# Gripping an Acidic Helix Face and an Arginine Loop: Questions on an Fv Interface

How does one antibody Fv hold a surface that asks for two kinds of chemistry at once? The target is the N-terminal domain of the replicative helicase inhibitor G39P, from Bacteria. Its site sets greasy patches beside acidic side chains on helices, then turns into a loop that carries an arginine and exposed backbone. A binder has to bury the first, answer the charges, and meet the polar backbone.

Every structure and every outcome described here comes from a computer model's prediction, not from an experiment.

Target sequence: MTEDQADYILAQLSVAFPGKPLSVEEVRYWGEKLGPYEFDEAMAAVTLVEDNCRFWPSWAEYKEYLRACRKRPYYELPKGTAMPLSPEEVAKYIQEAREQLRKKAGCGG

Starting design, heavy chain (HC) and light chain (LC): VH: EVQLQESGPSLVKPSQTLSLTCSVTGDYASLYAVSWIRKFPGNKLEYMGYIKIDDITHYHPSLKSRISITRDTSKNQHYLQLSSVTTEDTATYYCANLMGSYWGEGTLVTVSA VL: DIVLTQSPATLSVTPGDSVSLSCRASQSVSVYLHWYQQKSHESPRLLIKYASTLVSGIPSRFSGSGSGTDFTLSINSVETEDFGMYFCQQGYNDTFTFGGGTKLEIK

This is the structural model for those sequences.
Amino acid sequence: MTEDQADYILAQLSVAFPGKPLSVEEVRYWGEKLGPYEFDEAMAAVTLVEDNCRFWPSWAEYKEYLRACRKRPYYELPKGTAMPLSPEEVAKYIQEAREQLRKKAGCGG
Amino acid sequence: EVQLQESGPSLVKPSQTLSLTCSVTGDYASLYAVSWIRKFPGNKLEYMGYIKIDDITHYHPSLKSRISITRDTSKNQHYLQLSSVTTEDTATYYCANLMGSYWGEGTLVTVSA
Amino acid sequence: DIVLTQSPATLSVTPGDSVSLSCRASQSVSVYLHWYQQKSHESPRLLIKYASTLVSGIPSRFSGSGSGTDFTLSINSVETEDFGMYFCQQGYNDTFTFGGGTKLEIK
């Protein structure tokens, strides 16, 4: 996935799990780890961890869902993998996610 | 989205084992961690325990000696067993996903001679 | 074990009133407190997760606040469909303790 798509995934996880702020190092780690995966697979995994995890999942936990969501040839995309937001709302969320990351990096976490 | 549905007997005799099934259907049904919750007469809720997709279970300490939660991944079914029941186990039993976004309809189980 | 105490036990209101329901934990649960609604003959419905996060599809007249030990569910301008039981639940540890509930009923 693209860097903007990875930032969107991290933004969705931050909204879903507000009890733990991420460090700049964790954001970079997740961004690098997400790179090889498809965006729609990652969004399906976000919905699953929201339903099945109490806390921000470890990469290992998230990866289990992400691998299980992996699209097979000739299968339709899972329902709910479409973004719930308009193009304008998506742009807003990406901008807010980048601002959150900048604020965390600047706050001495 | 997923749907959950409880099934099993509505009447169980004291000292027997209560056995219920939760069937999970819908998108990614095999990836859901399932919880069991019961509501007593008088509107008190008790969280009984859960099973995750790695088959690790957690049980409420007061039930740990009597409860078993298992699943069959090929059928997307989860099973509750509660042994040595008494009339105090009379309740409506629910299954839900771990975070409580989807619930079954609930099933009333009466423990009576 | 973590005990959640809800107050009041019963709250009688007229549609259009705004109300607040209290949940107090015997020890800190941080933000890991969730709110459910249960109407007669229905399953519980998740309203608020992590103290203040409104669940998708829940009307915006519902809101939650608090952290640590003191939590509040607020309903701005109660509607007739809002009457029923309200439960808090802690997700801080694996016992997932529920509060005793608050009944919201028509005056």

Residues are numbered sequentially along each chain, not by an antibody scheme. In the starting model, HC Y28 and L31 cover the target's A44, L48, A68 and C69, while HC K52 pairs with its E61. HC Y32, N97, M99 and S101 gather around the target's D51. The LC mostly surrounds the target's R54. Each step below tries swaps on the template, meaning the best design so far.

## HC I53→A with LC G91→D

What happens when HC I53, in CDR-H2, shrinks to alanine while LC G91, in CDR-L3, gains an acid?

The pair is predicted to weaken binding, so the template stays as it is. I53 rests against the target's Y65, and A53 has no steady contact. D91 keeps the backbone H-bond to R54 and adds a salt bridge to it, but LC Y50 loses its packing there. The lost greasy surface at 53 may outweigh the new charge pair, though the two swaps are not separated.

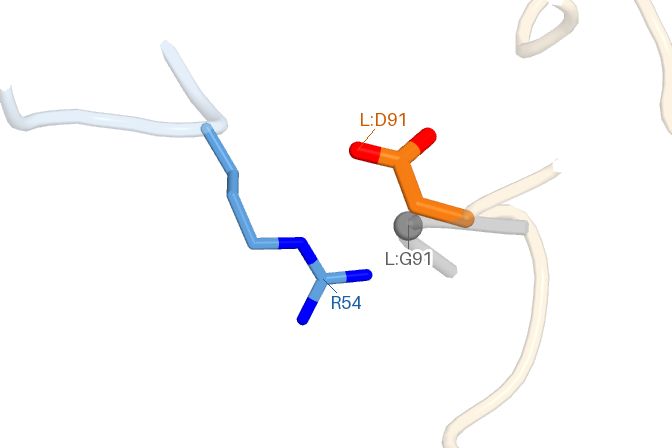
Close-up of LC G91→D, with the old side chain in gray, the new one in orange and the target's R54 in blue. These views use one predicted model apiece and draw its polar contacts as dashes; only those that persist from model to model count as bonds in the text.

## HC Y28→L with HC M99→Y

Can leucine stand in for the aromatic Y28 in CDR-H1 while tyrosine replaces the flexible M99 in CDR-H3?

Predicted affinity is far lower, and the template is unchanged. Y28 normally covers the target's A44, L48 and C69; M99 pairs backbone to backbone with D51 and lies against D51, C53 and R54. The model finds no reliable placement for the variant, so there are no new contacts to compare. Leucine stays greasy but lacks a ring, which may matter here.

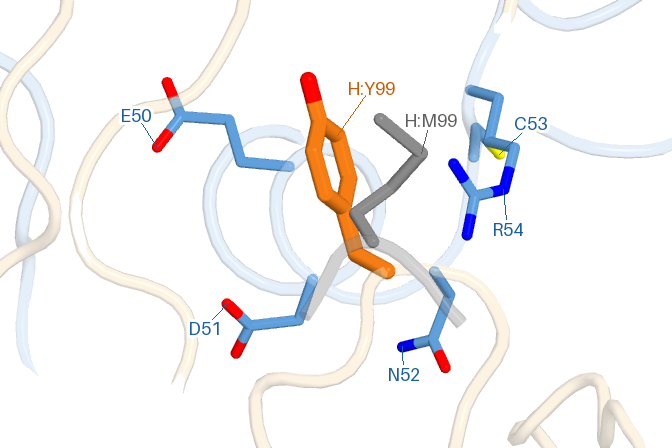
Close-up of HC M99→Y beside the target's E50, D51, N52, C53 and R54.

## HC Y28→D with HC A33→E

What if two CDR-H1 positions, Y28 and A33, both become acidic?

This is predicted to destabilize the complex severely, and neither swap is kept. Y28 sits on a greasy patch, and A33 touches the target's N52 while its backbone H-bonds to it. The variant has no trustworthy pose. A likely reason is charge: two more acids face a surface already rich in them.

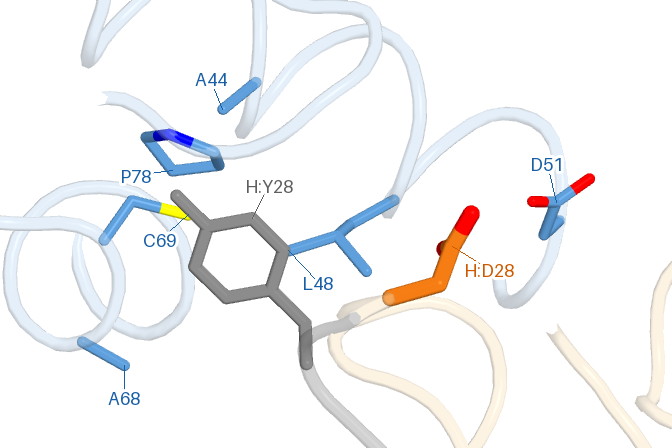
HC Y28→D, laid onto the earlier design's pose, near the target's A44, L48, D51, A68, C69 and P78.

## HC A33→Q with LC K49→R

Does it matter if A33 becomes a longer, polar glutamine and the framework residue LC K49 becomes arginine?

Hardly: predicted affinity stays about the same, and the template is retained. Q33 keeps the backbone H-bond to the target's N52, and its side chain adds one to the N52 backbone. R49, where lysine had no steady contact, forms a salt bridge with E50. Meanwhile HC K52 loses its salt bridge with E61, and Y28 and L31 lose some packing. Gains and losses may simply cancel.

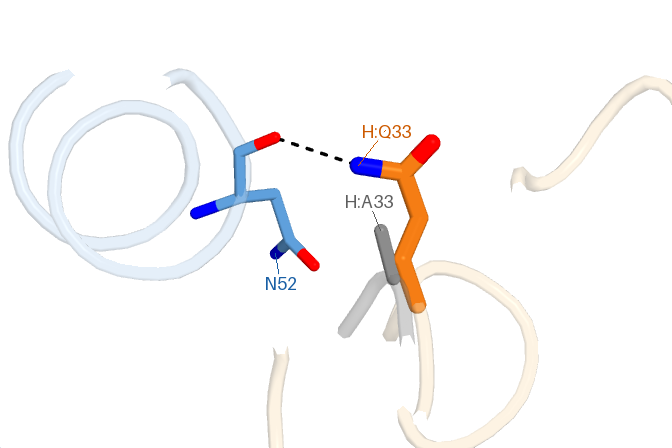
Close-up of HC A33→Q beside the target's N52.

## HC L31→W with LC V31→Q

How does the site respond to a large aromatic at HC 31, in CDR-H1, and a polar side chain at LC 31, in CDR-L1?

The prediction shows no real change, so neither swap is carried forward. W31 lies against the target's E64, Y65 and A68, giving up L48, and its backbone H-bonds to N52. The Q31 side chain reaches the backbone of P18. Against that, the K52–E61 salt bridge disappears, along with contacts from Y28 and A33. The added ring surface seems to be paid for elsewhere.

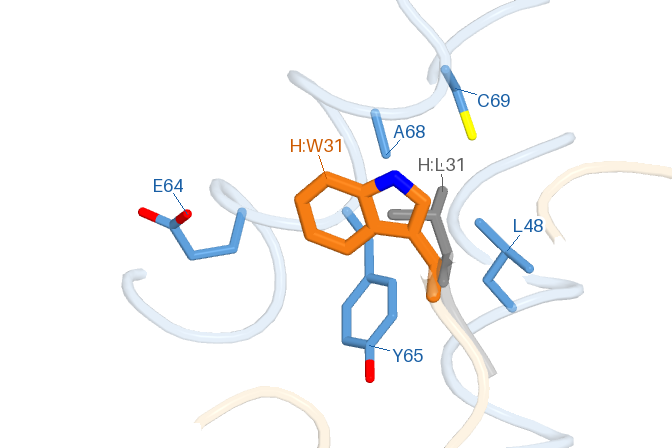
Close-up of HC L31→W beside the target's L48, E64, Y65, A68 and C69.

## HC Y28→S with HC M99→N

What follows when Y28 and M99 both give way to smaller, polar residues?

The double swap comes out behind in the prediction, and the template holds. S28 leaves the greasy patch and only comes near the target's R72. The N99 side chain H-bonds to the backbone of E50, but the backbone pairing with D51 and the contacts with C53 and R54 are gone. One new polar contact probably doesn't repay that much lost surface.

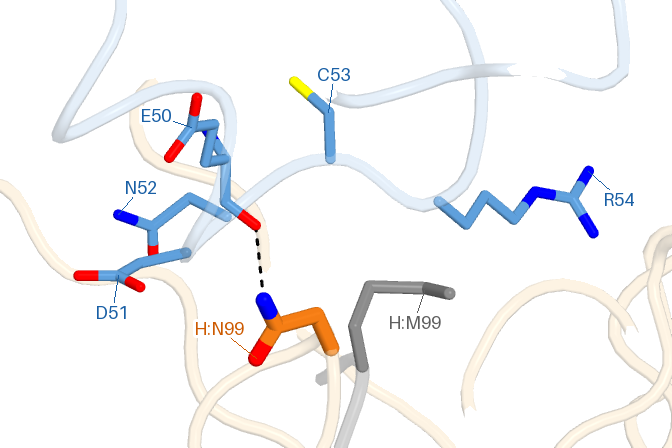
Close-up of HC M99→N beside the target's E50, D51, N52, C53 and R54.

## HC M99→W with LC G91→Y

Could more aromatic surface help, with tryptophan at HC 99 and tyrosine at LC 91?

Together they are predicted to weaken binding greatly, and the template stands. W99 touches only R54, losing D51, C53 and the backbone pairing. Y91 keeps its backbone H-bond to R54. New contacts with the target's C53, Y75 and K79 appear elsewhere, yet Y28 and L31 lose some of theirs. Tryptophan's bulk may be what pushes CDR-H3 out of place.

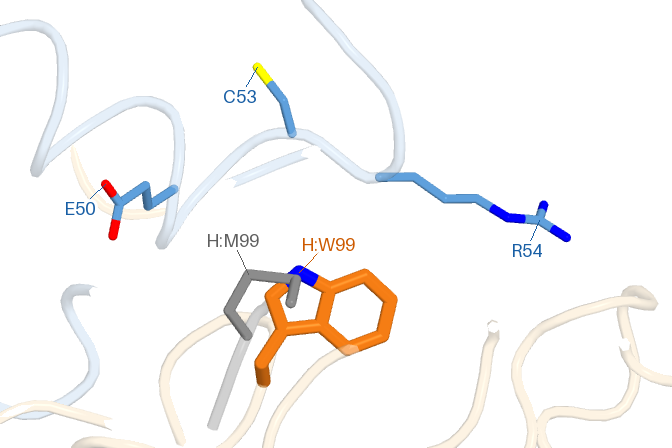
HC M99→W near the target's E50, C53 and R54, with the old binder laid onto the new pose.

## HC Y32→D with HC N97→S

What happens when Y32 in CDR-H1 becomes an acid and N97 in CDR-H3 becomes a short serine?

The result is expected to hurt badly, so both original residues remain. Y32 packs against the target's L48, D51 and N52 and H-bonds to D51; the N97 side chain H-bonds to the D51 backbone. No dependable pose survives the swaps. An acid at 32 would face the like charge of D51, a plausible source of trouble.

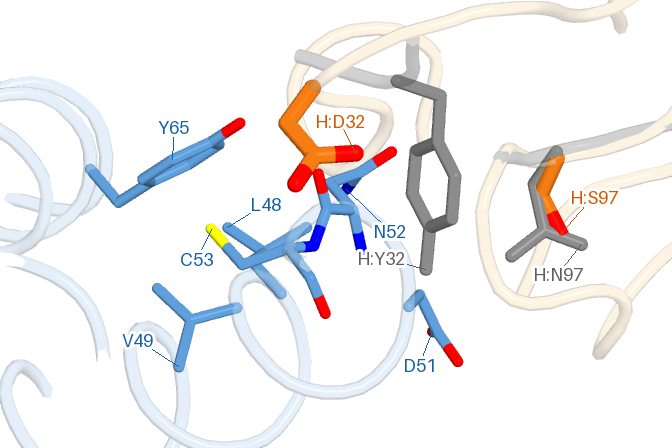
HC Y32→D and N97→S, laid onto the earlier design's pose, near the target's L48, V49, D51, N52, C53 and Y65.

## HC Y32→F with HC A33→P

Is a ring without its hydroxyl enough at HC 32, when A33 beside it becomes proline?

Predicted affinity drops steeply, and the template is kept. Phenylalanine preserves the aromatic ring but cannot make tyrosine's side-chain H-bond to the target's D51. The model gives no settled pose, so it cannot show whether that loss or the rigid proline does more of the damage.

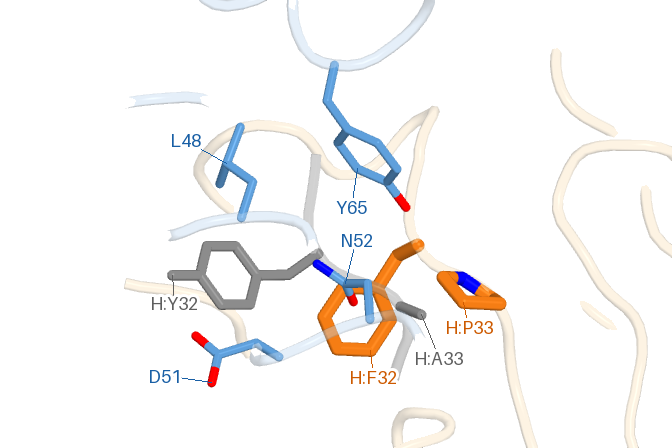
Close-up of HC Y32→F and A33→P beside the target's L48, D51, N52 and Y65.

## HC Y28→K with LC Y32→P

What becomes of the interface when HC Y28 turns into lysine and LC Y32, in CDR-L1, into proline?

This too is predicted to destabilize the complex severely, and neither swap stays. HC Y28 covers A44, L48 and C69, and LC Y32 lies against the target's F55. Both aromatic rings vanish, and no firm pose replaces them. Lysine's charge also seems a poor match for a greasy patch.

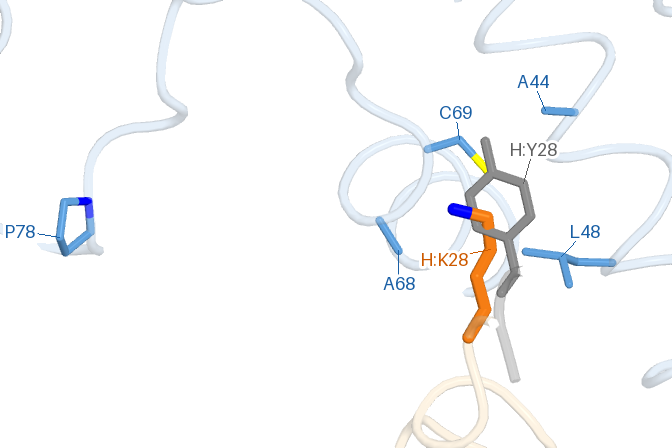
Close-up of HC Y28→K beside the target's A44, L48, A68, C69 and P78.

## HC L31→G with LC G91→Y

What if HC 31 loses its side chain altogether while LC 91 gains an aromatic one?

The pair comes out ahead in the prediction, and both swaps enter the template. G31 gives up L48, Y65 and A68, but its backbone H-bonds to the target's N52. Y91 keeps its backbone H-bond to R54 and now packs there too, while LC Y50 loses packing on P18 and R54. The smaller residue at 31 may let the loop sit closer to N52; the contacts alone don't settle which swap helps.

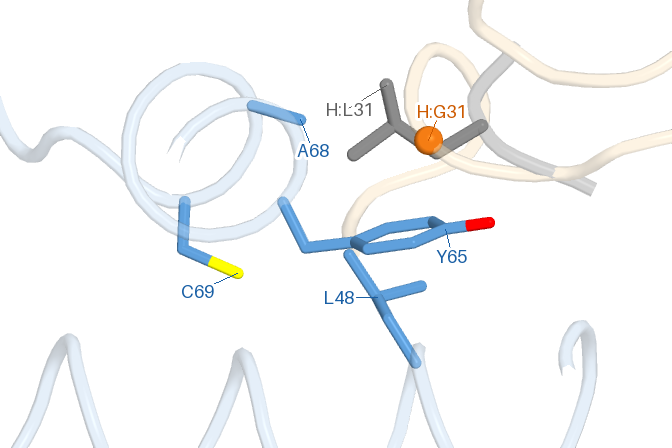
Close-up of HC L31→G beside the target's L48, Y65, A68 and C69.

## HC A33→L with HC N97→R

Can a bulkier A33 and a positively charged N97 improve the grip near D51?

Binding is predicted to be far weaker, so the template, now with HC G31 and LC Y91, persists. L33 keeps A33's contacts with N52. R97 forms a salt bridge with D51, but N97's H-bond to the D51 backbone is lost, as is Y32's H-bond to D51. The larger arginine may crowd this spot, though these contacts don't fully explain so large a drop.

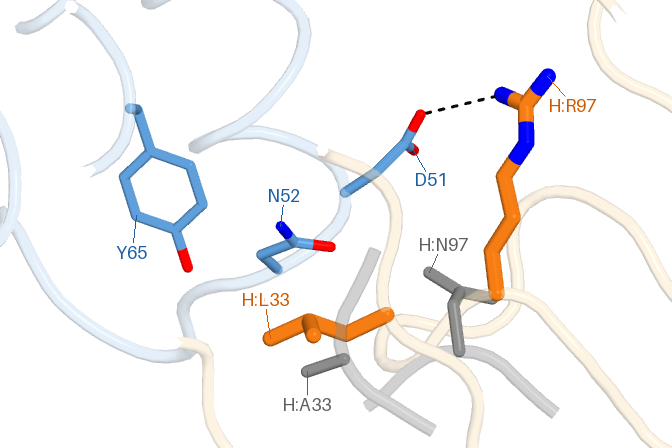
Close-up of HC A33→L and N97→R beside the target's D51, N52 and Y65.

## HC N97→D with LC F96→P

How does an acid fare at HC 97 when LC F96, in CDR-L3, becomes proline?

Predicted affinity is much lower, and neither swap is adopted. D97 places a negative charge close to the target's D51 and loses the H-bond to its backbone. P96 has no steady contact where F96 packs against R54. LC Y50 gains contacts with F17 and P18, but these don't compensate. Like-charge repulsion is a reasonable suspect.

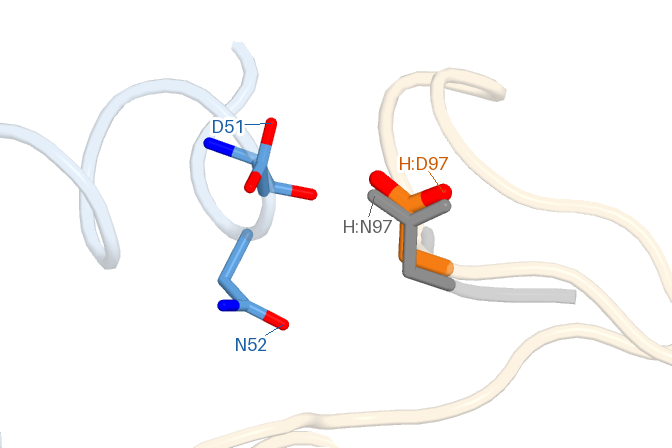
Close-up of HC N97→D beside the target's D51 and N52.

## HC M99→N with LC N93→D

Does asparagine at HC 99 behave differently on this template, joined by an acid at LC 93 in CDR-L3?

The combination is expected to hurt a great deal, and the template remains. N99 keeps the backbone pairing with D51 and its side chain H-bonds to the E50 backbone, but contacts with N52, C53 and R54 go. D93 keeps its backbone H-bond to R54, while LC Y91 loses its own. Lost greasy surface at 99 may contribute, but the contacts don't account for the full size of the drop.

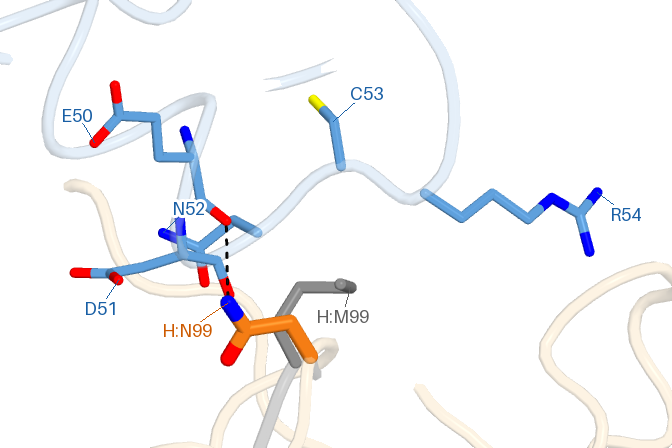
Close-up of HC M99→N beside the target's E50, D51, N52, C53 and R54.

## HC Y28→G with HC G31→L

What if the side chain moves along CDR-H1, with Y28 becoming glycine and G31 returning to leucine?

The prediction puts this variant behind, leaving the template intact. G28 has no steady contact, while L31 regains Y65 and A68 and keeps its backbone H-bond to N52. The whole pose shifts, and A33 loses its packing on N52. Leucine's surface at 31 apparently cannot replace the tyrosine ring at 28.

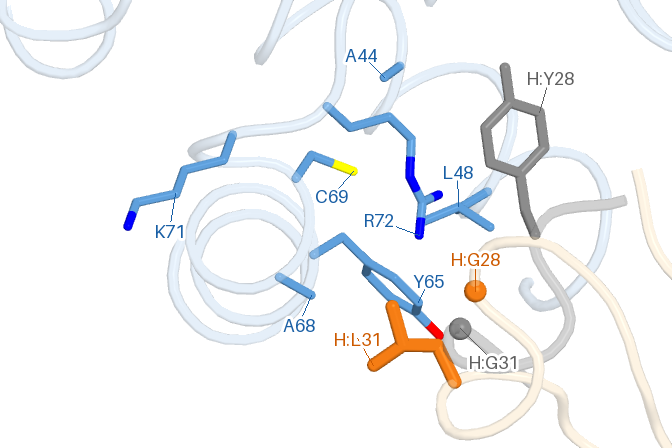
Close-up of HC G31→L and Y28→G beside the target's A44, L48, Y65, A68, C69, K71 and R72.

## LC Y91→G with LC F96→L

What changes when CDR-L3 trades two aromatics, Y91 for glycine and F96 for leucine?

The two swaps are predicted to strengthen binding, and both join the template. G91 drops its packing on R54 but keeps the backbone H-bond, and L96 still packs there. HC Y50 gains an H-bond to R54, and LC Y50 regains P18. Less bulk around R54 may make room for these, though neither swap is tested alone.

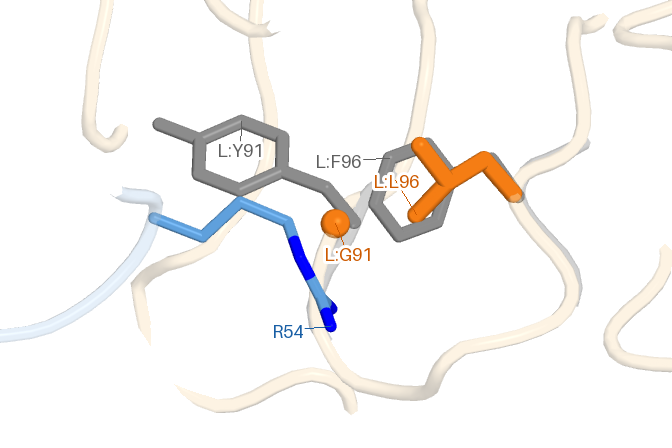
Close-up of LC Y91→G and F96→L beside the target's R54.

## HC Y102→F with LC G91→N

Does removing a hydroxyl from HC Y102, in CDR-H3, or adding a polar side chain at LC 91 shift the balance?

Predicted affinity is essentially level, so the template is not replaced. Residue 102 has only a marginal contact with the target's D51 either way. N91 keeps the backbone H-bond to R54 and packs against it, but L96 loses its packing there. One contact appears to be exchanged for another.

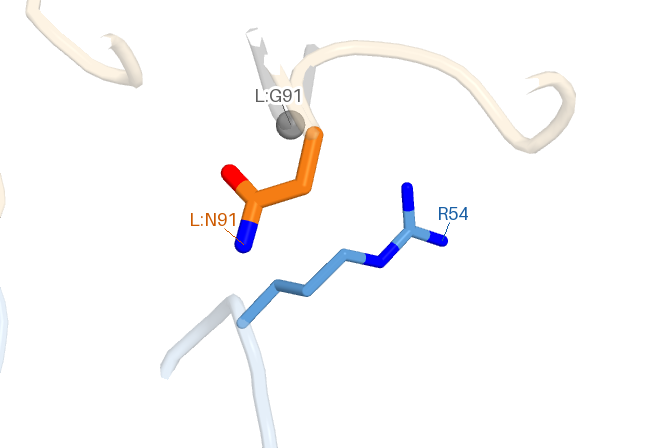
Close-up of LC G91→N beside the target's R54.

## What this target wants from a binder

The best design overall is the template that includes HC L31→G and LC F96→L, with LC 91 back to its original glycine. It is predicted to bind far better than the starting design, from an interface modeled with moderate confidence.

Final design: VH: EVQLQESGPSLVKPSQTLSLTCSVTGDYASGYAVSWIRKFPGNKLEYMGYIKIDDITHYHPSLKSRISITRDTSKNQHYLQLSSVTTEDTATYYCANLMGSYWGEGTLVTVSA VL: DIVLTQSPATLSVTPGDSVSLSCRASQSVSVYLHWYQQKSHESPRLLIKYASTLVSGIPSRFSGSGSGTDFTLSINSVETEDFGMYFCQQGYNDTLTFGGGTKLEIK

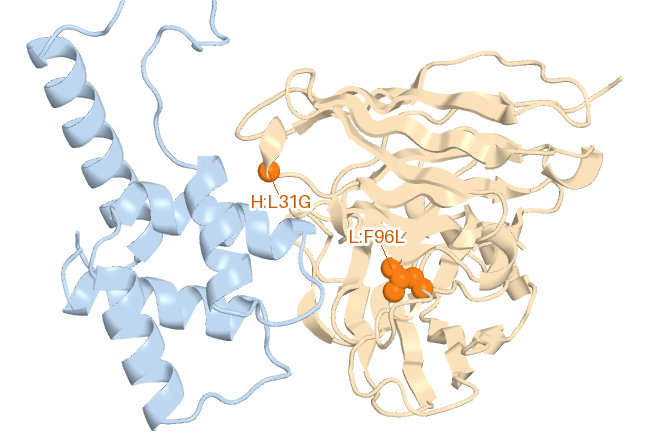
The whole final complex, with the target in pale blue, the binder in pale orange, and the side chains that differ from the start as orange spheres.

The predictions favor a tyrosine at HC 28 over the greasy patch of A44, L48 and C69: leucine, aspartate, serine, lysine and glycine all appear in losing pairs. Around the target's D51, they favor tyrosine at HC 32, which offers both a ring and an H-bond, and asparagine at HC 97. Acids at either position are best avoided, and even arginine's salt bridge at 97 comes in a losing pair. At HC 99, flexible, greasy methionine looks preferable to tyrosine, tryptophan or asparagine. All these swaps arrive with partners, so each lesson is a tendency, not proof.

HC 31 needs no large side chain: glycine features in the first gain, and tryptophan brings no net benefit. HC 33 tolerates glutamine, but proline and glutamate appear only in failures. HC I53 and K52 suit Y65 and E61 respectively, although K52's salt bridge comes and goes without a clear effect.

Around the target's R54, backbone H-bonds from LC 91 and 93 and the acid at LC D94 form the core. LC 91 accepts several side chains, with results that depend on their partners. LC 96 favors a compact greasy residue such as leucine, while proline loses the contact. Broadly, the advice is to cover the greasy patch with a ring, keep extra negative charge away from D51, and avoid crowding the arginine loop.